# Editing a nanobody against a fibronectin type III domain-containing protein

The target is a fibronectin type III domain-containing protein from Chitinophagaceae.

Target sequence: MKALILLTGIALFTSGFISNEFDRSSTAVEKKAKPSNQHFNYFRAHRMANDASLNWSVGNPMDAASFMILFSYDSQYWYEVETIPATGASVYKYRDVTCQPGTTHYKIVAIQKDLSTVESTVEVVKIVKRG

Starting nanobody, numbered sequentially along the chain: QVQLQESGGGLVQPGGSLRLSCAASGRPFNNFFMSWFRQAPGKEREFVAVAVGRNGIPFYADSVQGRFTVSRDDAKNTVYLQMNSLKPEDTAVYYCAIGKTIKDTEGLDYWGQGTQVTVSA

Predicted structure:
């Protein structure tokens, strides 16, 4: 895939893309690739003091480019906590230190290298602040 | 209802630059994707660029990598496309779109009206 690898001198700083090593041939004609078949093995969220601890795993770790961490109070309007780069790992942990007392819904959107997206299930965390 | 308004198109010589803007209004806040697409005459609409998240992590189609820069101003709910080193092949109507997907048009629920970019000697 020439374009990706015309990134060879560039790929070092682009998109957090994990190098797929250059054992390939570039195409003159881009085939229409199947969408990524990424999936979450699990997504869990739980209270940790006044924070939310988020953990997830993906089945095709090398296909992931980044993960968008989202929260909501009603599973209707979603807000970003952070978008983090994929590291090639199959398991991720994230601590949301910005959550407020009350009930918070979380989900993760996995953004693949081909820019397809996959959503986790929704997890709910209740933060009980003294008071 | 979400409304999207592109602006900044025009006529420019090869090698020139343009900056497109897309402002979103009339929607609940969520961190869906705002992507740029383009459609040249007689061709299918194709993905150009997206700035993901509040930090604007950019992704580009191969044909524009290194020449275009996408960014966003989250407070204004606006995404920008700085187009440098323009070529005649960049001539197209440029659209912004918003939805739960980046490139899969079936997941892009709202589209702007488009702004014409013409690169011609």
């Amino acid at each position: 895939m020439k374009a990706l690898i015309l990134l060879t001198g560039i790929a070092l700083f682009t998109s957090g893309f994990i190098s797929n090593e250059f054992d390939r041939s570039s195409t003159a004609v881009e085939k229409k690739a199947k969408p990524s078949n990424q999936h979450f093995n699990y997504f869990r969220a739980h209270r940790m003091a006044n924070d939310a601890s988020l953990n997830w795993s993906v089945g095709n770790p090398m296909d992931a480019a980044s993960f968008m961490i989202l929260f909501s109070y009603d599973s209707q309007y979603w807000y970003e906590v952070e978008t983090i780069p994929a590291t090639g790992a199959s398991v991720y942990k994230y601590r949301d230190v910005t959550c407020q007392p009350g009930t918070t819904h979380y989900k993760i959107v996995a953004i693949q290298k081909d820019l397809s997206t996959v959503e986790s299930t929704v997890e709910v965390v209740k933060i009980v602040k003294r008071g | 209802q979400v409304q999207l308004q592109e602006s900044g198109g025009g006529l420019v010589q090869p090698g020139g630059s343009l900056r497109l803007s897309c402002a979103a209004s009339g929607r609940p806040f969520n961190n869906f994707f705002m992507s740029w697409f383009r459609q040249a005459p007689g061709k299918e609409r194709e993905f150009v660029a997206v700035a993901v998240g509040r930090n604007g992590i950019p992704f580009y189609a191969d044909s524009v990598q290194g020449r275009f820069t996408v960014s966003r101003d989250d407070a204004k709910n606006t995404v920008y496309l700085q187009m440098n080193s323009l070529k005649p092949e960049d001539t197209a109507v440029y659209y912004c779109a918003i939805g739960k997907t980046i490139k899969d048009t079936e997941g892009l629920d709202y589209w702007g009206q488009g702004t014409q970019v013409t690169v011609s000697a």

Every structure here, and every gain or loss in binding, is a computational estimate rather than a measurement.

## Step 1

Q: In the starting binder, Asn30 rests on target Trp78, Phe33 on target Met68, Ile111 and Thr117, and Thr101 grazes target Thr117. Do Asn30Gly, Phe33Tyr and Thr101Gln tighten predicted binding?

A: No, they loosen it greatly. The binder sits differently, with Gly30 and Gln101 making no lasting contact and Tyr33 only skimming the target. Tyrosine's hydroxyl may suit this largely hydrophobic patch poorly.

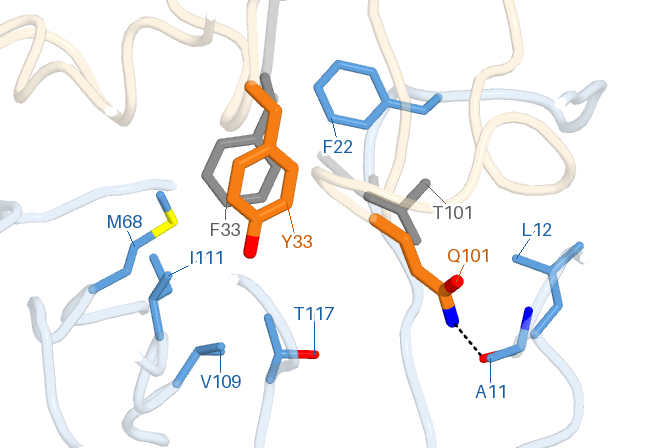
Phe33Tyr and Thr101Gln with target Met68, Ile111 and Thr117, showing old side chains in gray, new ones in orange and target residues in blue. Throughout, dashed lines are the polar contacts of just the one model drawn; the description keeps to bonds found in a majority of the models.

## Step 2

Q: Binder Asn30 contacts target Trp78, while binder Gly53 brushes target Met68, Glu80 and Thr83. Binder Arg54 lies against target Glu80 and hydrogen-bonds to it and to the Val81 backbone. True or false: Asn30Met, Gly53Arg and Arg54Lys strengthen predicted binding.

A: False; it gets much weaker. No reliable complex emerges, perhaps because arginine needs more room than position 53 offers.

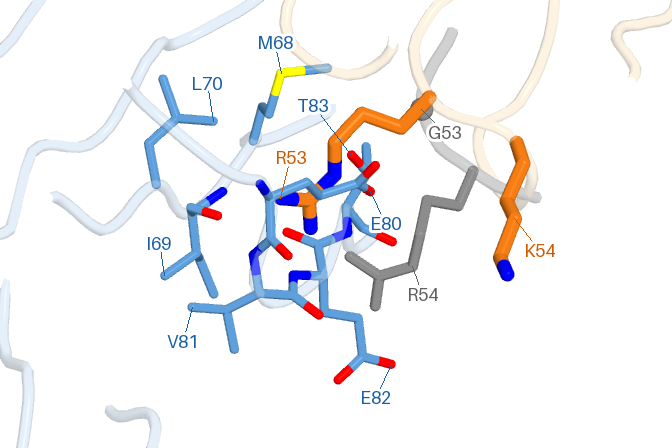
Gly53Arg and Arg54Lys with target Met68, Glu80 and Thr83.

## Step 3

Q: Binder Pro28 grazes target Tyr77, binder Val52 meets target Ile111, and binder Arg54 holds target Glu80 and Val81. Are Pro28Arg, Val52Ala and Arg54Ser a predicted downgrade?

A: Yes, a large one. The binder cannot be placed with confidence. Shortening residues 52 and 54 plausibly removes both hydrophobic contact and polar reach.

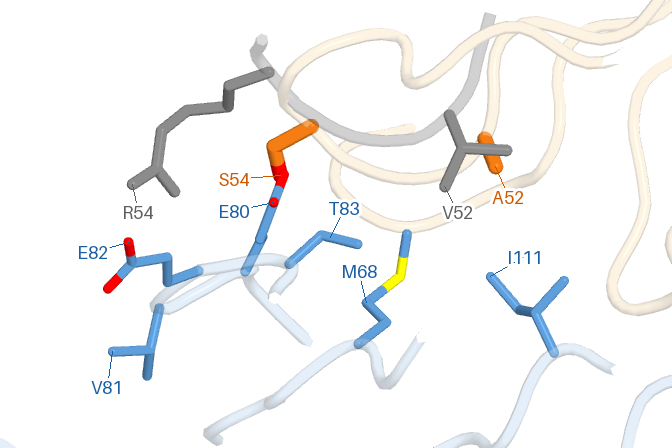
Arg54Ser and Val52Ala with target Glu80, Val81 and Ile111.

## Step 4

Q: Binder Arg54 bonds to target Glu80 and Val81, and binder Ile102 sits against target Leu115 and Thr117. Is the Arg54Thr, Ile102Met variant expected to bind more tightly?

A: No, far less tightly, with no dependable binding mode. Losing a positive charge near Glu80 and reshaping a hydrophobic contact could each contribute.

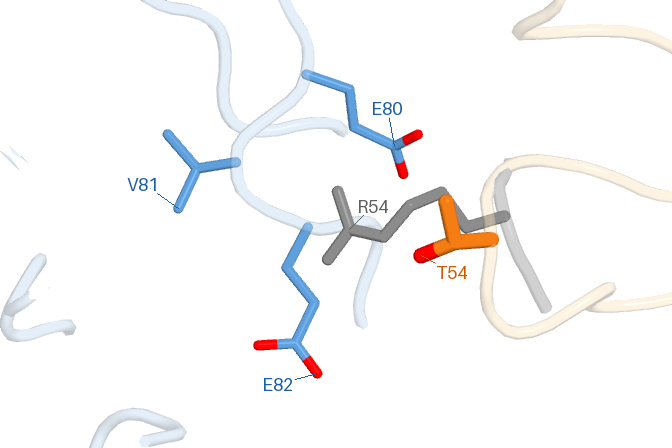
Arg54Thr with target Glu80, Val81 and Glu82.

## Step 5

Q: In the binder, Arg54 engages target Glu80 and Val81, Ile57 touches target Thr83, and Ile102 covers target Leu115 and Thr117. True or false: Arg54Ala, Ile57Ala and Ile102Leu improve modelled binding.

A: False; it falls sharply, and the complex is uncertain. The alanines probably strip contact surface from CDR2, while leucine branches differently from isoleucine.

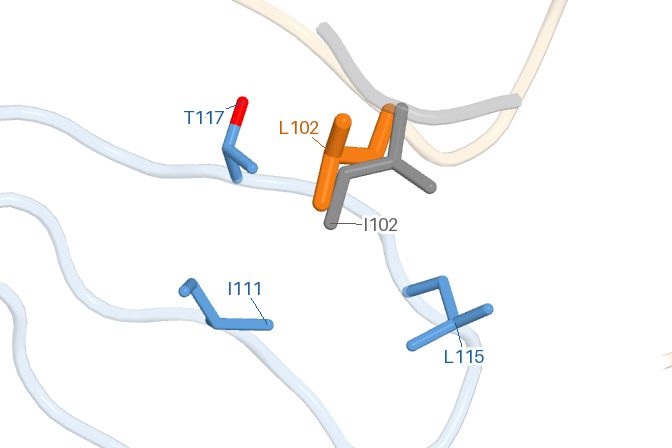
Ile102Leu with target Ile111, Leu115 and Thr117.

## Step 6

Q: Binder Phe33 covers target Met68, Ile111 and Thr117, and binder Arg54 bonds to target Glu80 and Val81. Should Phe33Leu with Arg54Tyr count as a predicted downgrade?

A: Yes, a severe one, leaving no trustworthy placement. Leucine may cover less than the flat ring does, and tyrosine offers Glu80 no opposite charge.

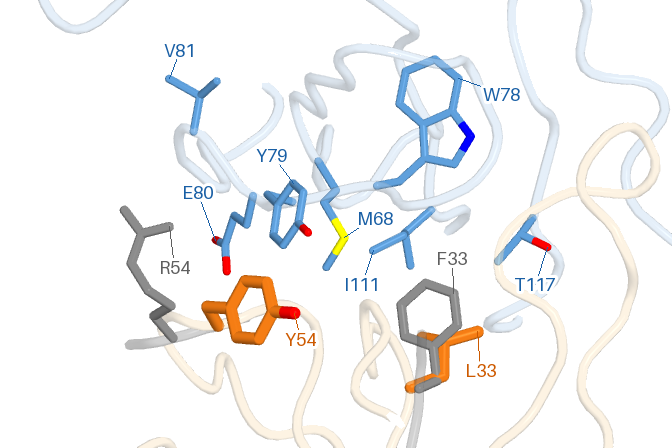
Arg54Tyr and Phe33Leu with target Met68, Glu80 and Ile111.

## Step 7

Q: Binder Phe29 skims target Tyr77, Trp78 and Tyr79, and binder Asn30 leans on Trp78. Do Phe29Gly and Asn30Asp give tighter predicted binding than the working design, still the starting sequence?

A: Yes, tighter, and both edits join the working design. Gly29 makes a backbone-to-backbone hydrogen bond with target Trp78. Asp30 keeps its Trp78 contact and forms a salt bridge with target Lys107, despite the negative target Glu119 nearby.

Binder Arg27 gains a hydrogen bond to the Trp78 backbone, and binder Lys100 pairs with Glu119 while coming near the like-charged Lys107. Removing a lightly used ring may let CDR1 approach closely enough for these polar pairings.

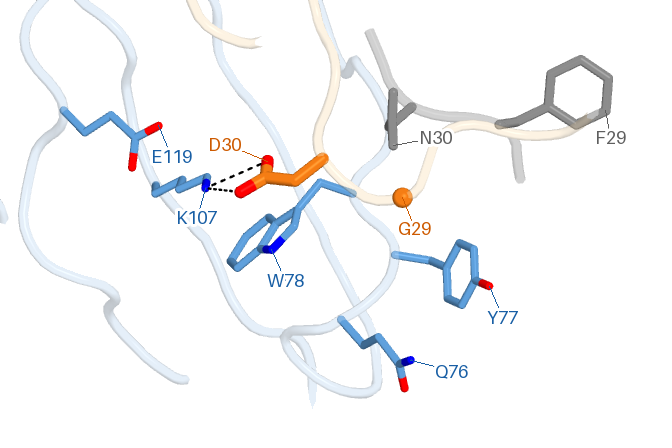
Asn30Asp and Phe29Gly with target Trp78, Lys107 and Glu119.

## Step 8

Q: In the binder, Gly53 brushes target Met68, Glu80 and Thr83, Phe59 contacts target Ala65 and Leu115, and Ile102 meets target Leu115 and Thr117. True or false: Gly53Glu, Phe59Asp and Ile102Val strengthen predicted binding.

A: False; it weakens greatly, and no credible complex forms. Glu53 may crowd or repel Glu80, and Asp59 would bring charge to a nonpolar surface.

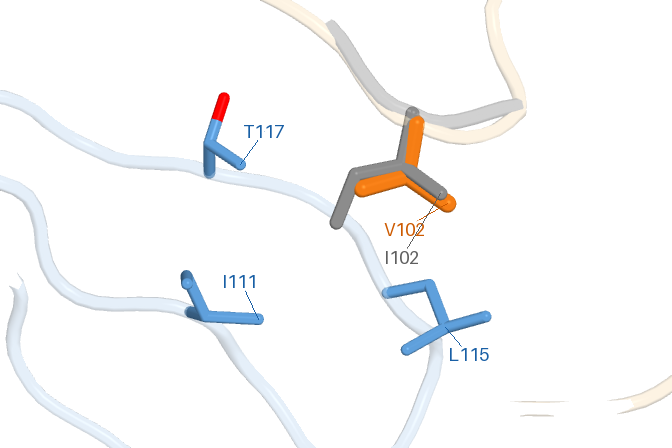
Ile102Val with target Ile111, Leu115 and Thr117.

## Step 9

Q: Binder Pro28 and Thr101 lightly touch target Tyr77 and Thr117 respectively, and binder Arg54 bonds to target Glu80 and Val81. Are Pro28Ala, Arg54Ile and Thr101Lys a predicted downgrade?

A: Yes, a downgrade. The binder shifts and Ala28 has no stable contact. Ile54 still lies against Glu80 and bonds to it through its own backbone, but the bonds to the target backbone are gone, as is binder Arg27's bond to target Trp78.

Lys101 gains hydrogen bonds to Thr117, and binder Phe33 reaches target Val109. These gains apparently fail to offset the losses, which include the positive charge beside Glu80.

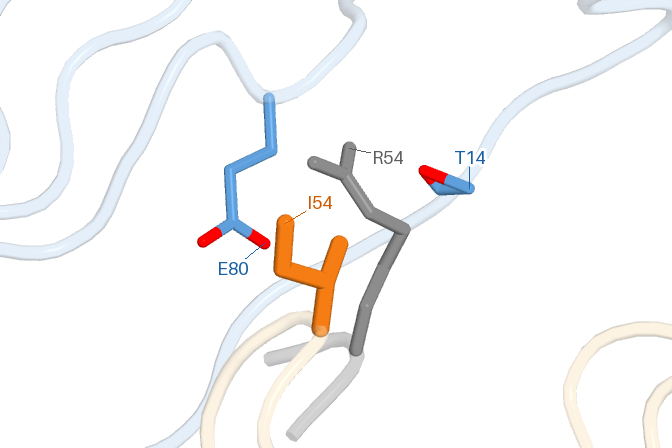
Arg54Ile with target Thr14 and Glu80.

## Step 10

Q: In the binder, Phe32 has no lasting target contact, Phe59 touches target Ala65 and Leu115, and Ile102 touches target Leu115 and Thr117. Do Phe32Tyr, Phe59Leu and Ile102Phe tighten modelled binding?

A: No, they loosen it drastically, and the placement is unreliable. Shrinking one neighbor of Leu115 while enlarging another may spoil the fit around it.

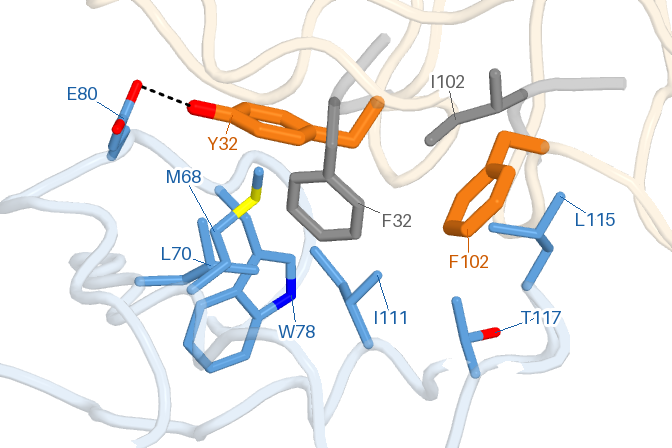
Phe32Tyr and Ile102Phe with target Trp78, Leu115 and Thr117.

## Step 11

Q: In the binder, Gly53 grazes target Met68, Glu80 and Thr83, Arg54 holds target Glu80 and Val81, and Phe59 meets target Ala65 and Leu115. True or false: Gly53Tyr, Arg54Met and Phe59Leu improve predicted binding.

A: False; it is far weaker, with no convincing complex. Arginine, glutamate and tyrosine at 53 all accompany large losses, suggesting limited space, although other edits always come with them.

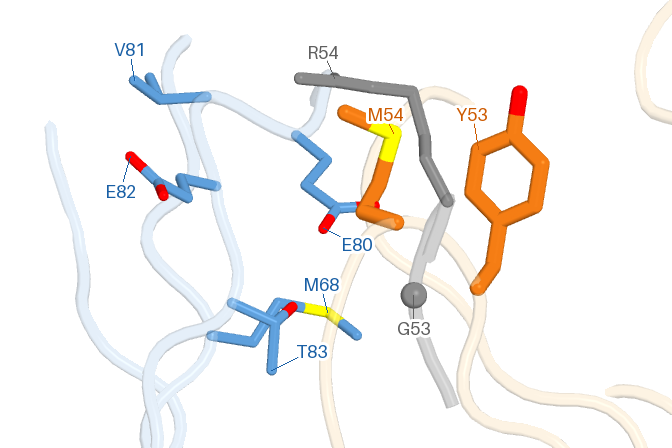
Arg54Met and Gly53Tyr with target Met68, Glu80 and Thr83.

## Step 12

Q: Binder Phe33 lies over target Met68, Ile111 and Thr117, and binder Phe59 over target Ala65 and Leu115. Is Phe33Val with Phe59Leu a predicted downgrade?

A: Yes, a steep one. The binder takes a different position, where Leu59 still reaches Ala65 and Leu115 but Val33 has no persistent contact. Valine is probably too short to replace the ring.

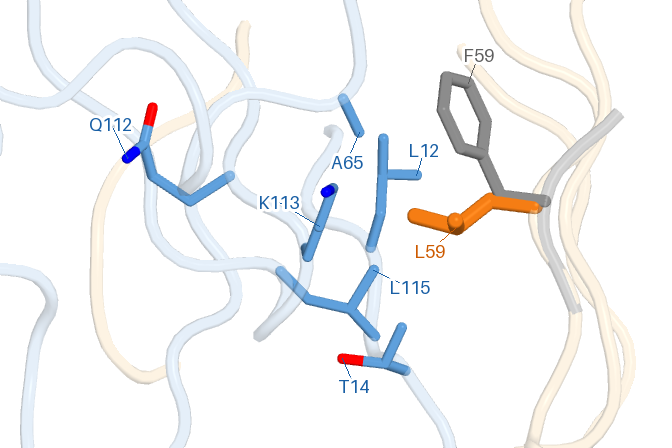
Phe59Leu with target Ala65 and Leu115.

## Step 13

Q: In the binder, Pro28 brushes target Tyr77, Asn31 has no stable contact, and Arg54 bonds to target Glu80 and Val81. Is the Pro28Ile, Asn31Asp, Arg54Lys variant expected to bind more tightly?

A: Yes, more tightly, and it becomes the working design. The binder shifts, and Ile28's backbone hydrogen-bonds to Tyr77. Asp31 settles against target Leu70, Trp78 and Lys107, taking over the Lys107 salt bridge from binder Asp30, though target Glu119 is close.

Asp30 now touches target Tyr79 and bonds to the backbones of Trp78 and Glu80, while binder Arg27 and Gly29 lose their Trp78 bonds. Lys54 keeps the Glu80 contact and its own backbone bond, without arginine's bonds to the target backbone. A better-seated CDR1 may explain the gain. Lys54 also appears in step 2, so that loss may stem from its companion edits.

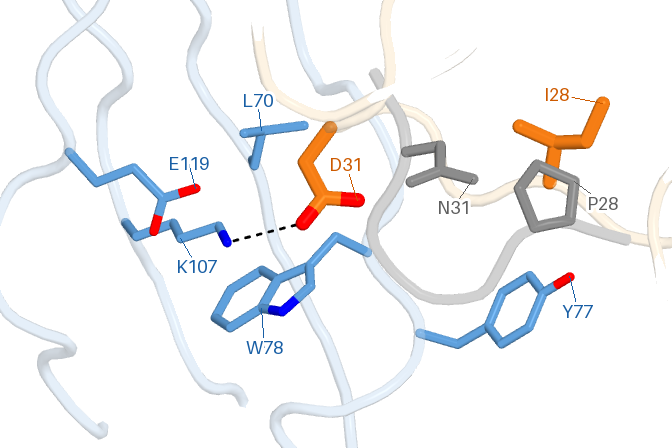
Asn31Asp and Pro28Ile with target Tyr77, Trp78 and Lys107.

## Step 14

Q: Binder Asp30 lies along target Tyr79 and the like-charged Glu80, bonding to the Trp78 and Glu80 backbones. Binder Phe33 covers target Met68, Ile111 and Thr117. True or false: Asp30Trp and Phe33Gln strengthen predicted binding.

A: False; it weakens. Trp30 keeps the Trp78 backbone bond and lies against Trp78, Tyr79 and Glu80, but loses the Glu80 bond. The binder shifts, Gln33 merely grazes Met68, and binder Asp31 leaves target Leu70. Lost hydrophobic cover likely outweighs any relief of charge repulsion.

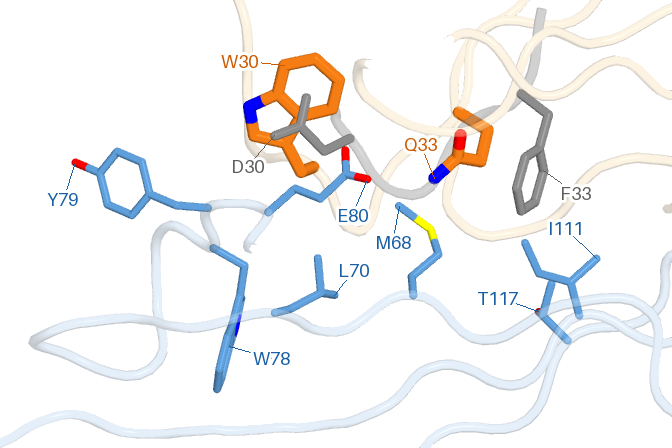
Asp30Trp and Phe33Gln with target Met68, Trp78 and Glu80.

## Step 15

Q: Binder Arg27 rests on target Tyr77 and hydrogen-bonds to target Tyr79. Binder Lys100 pairs with target Glu119 near target Lys107, and binder Asp104 grazes target Ala33. Are Arg27Phe, Lys100Leu and Asp104Met a predicted downgrade?

A: Yes, a major one, with no well-defined complex. The nonpolar replacements cannot supply the hydrogen bond or the salt bridge, which probably matters.

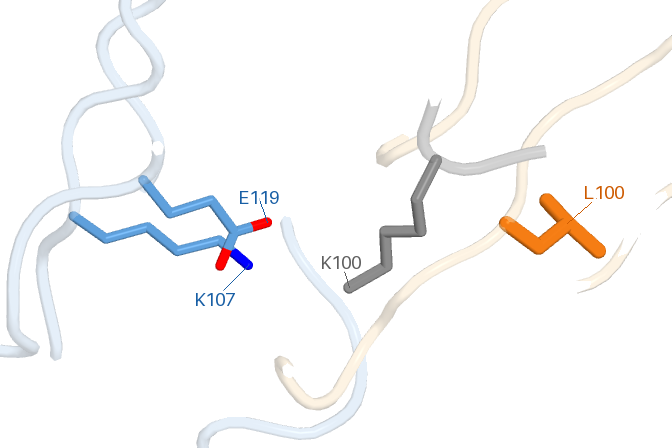
Lys100Leu with target Lys107 and Glu119.

## Step 16

Q: Binder Phe33 contacts target Met68, Ile111 and Thr117, and binder Ile102 contacts target Leu115 and Thr117. Do Phe33Val and Ile102Met tighten predicted binding?

A: No, they loosen it. The binder sits differently, with Val33 only skimming Met68 and Met102 resting on Ile111 and Leu115. Methionine's reach apparently cannot make up for the missing ring.

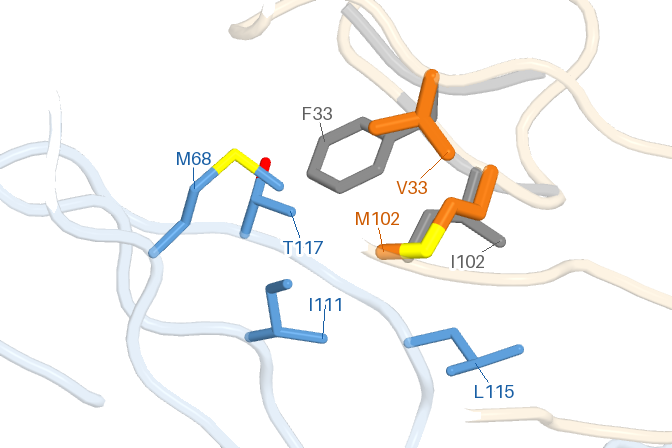
Phe33Val and Ile102Met with target Met68, Ile111 and Leu115.

## What the target wants

The best design overall comes from step 13 and carries Pro28Ile, Phe29Gly, Asn30Asp, Asn31Asp and Arg54Lys. It is predicted to bind far better than the starting nanobody, with a confidently modelled interface.

Final sequence: QVQLQESGGGLVQPGGSLRLSCAASGRIGDDFFMSWFRQAPGKEREFVAVAVGKNGIPFYADSVQGRFTVSRDDAKNTVYLQMNSLKPEDTAVYYCAIGKTIKDTEGLDYWGQGTQVTVSA

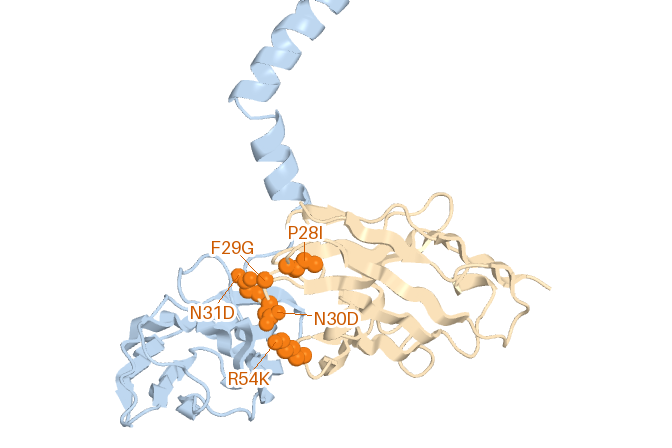
The final complex, with the target in pale blue, the binder in pale orange and side chains that differ from the start as orange spheres.

No edit is tested alone, so each preference is an inference. The predictions favor a CDR1 that hydrogen-bonds along target Tyr77 to Glu80, using binder Arg27, the Ile28 backbone and Asp30, with a small residue at 29. They also favor complementary charges: binder Asp31 for target Lys107, binder Lys100 for target Glu119, and a long, positive side chain at binder position 54 beside target Glu80.

Over target Ala65, Met68, Ile111, Leu115 and Thr117, they favor keeping the hydrophobic shapes of binder Phe33, Phe59 and Ile102. Binder Phe47 and Lys103 add contact with target Leu115, and binder Ile57 with target Thr83.

The predictions weigh against replacing the ring at binder position 33 or 59, reshaping Ile102, adding bulk at 53, and removing the positive charge at 54 or 100.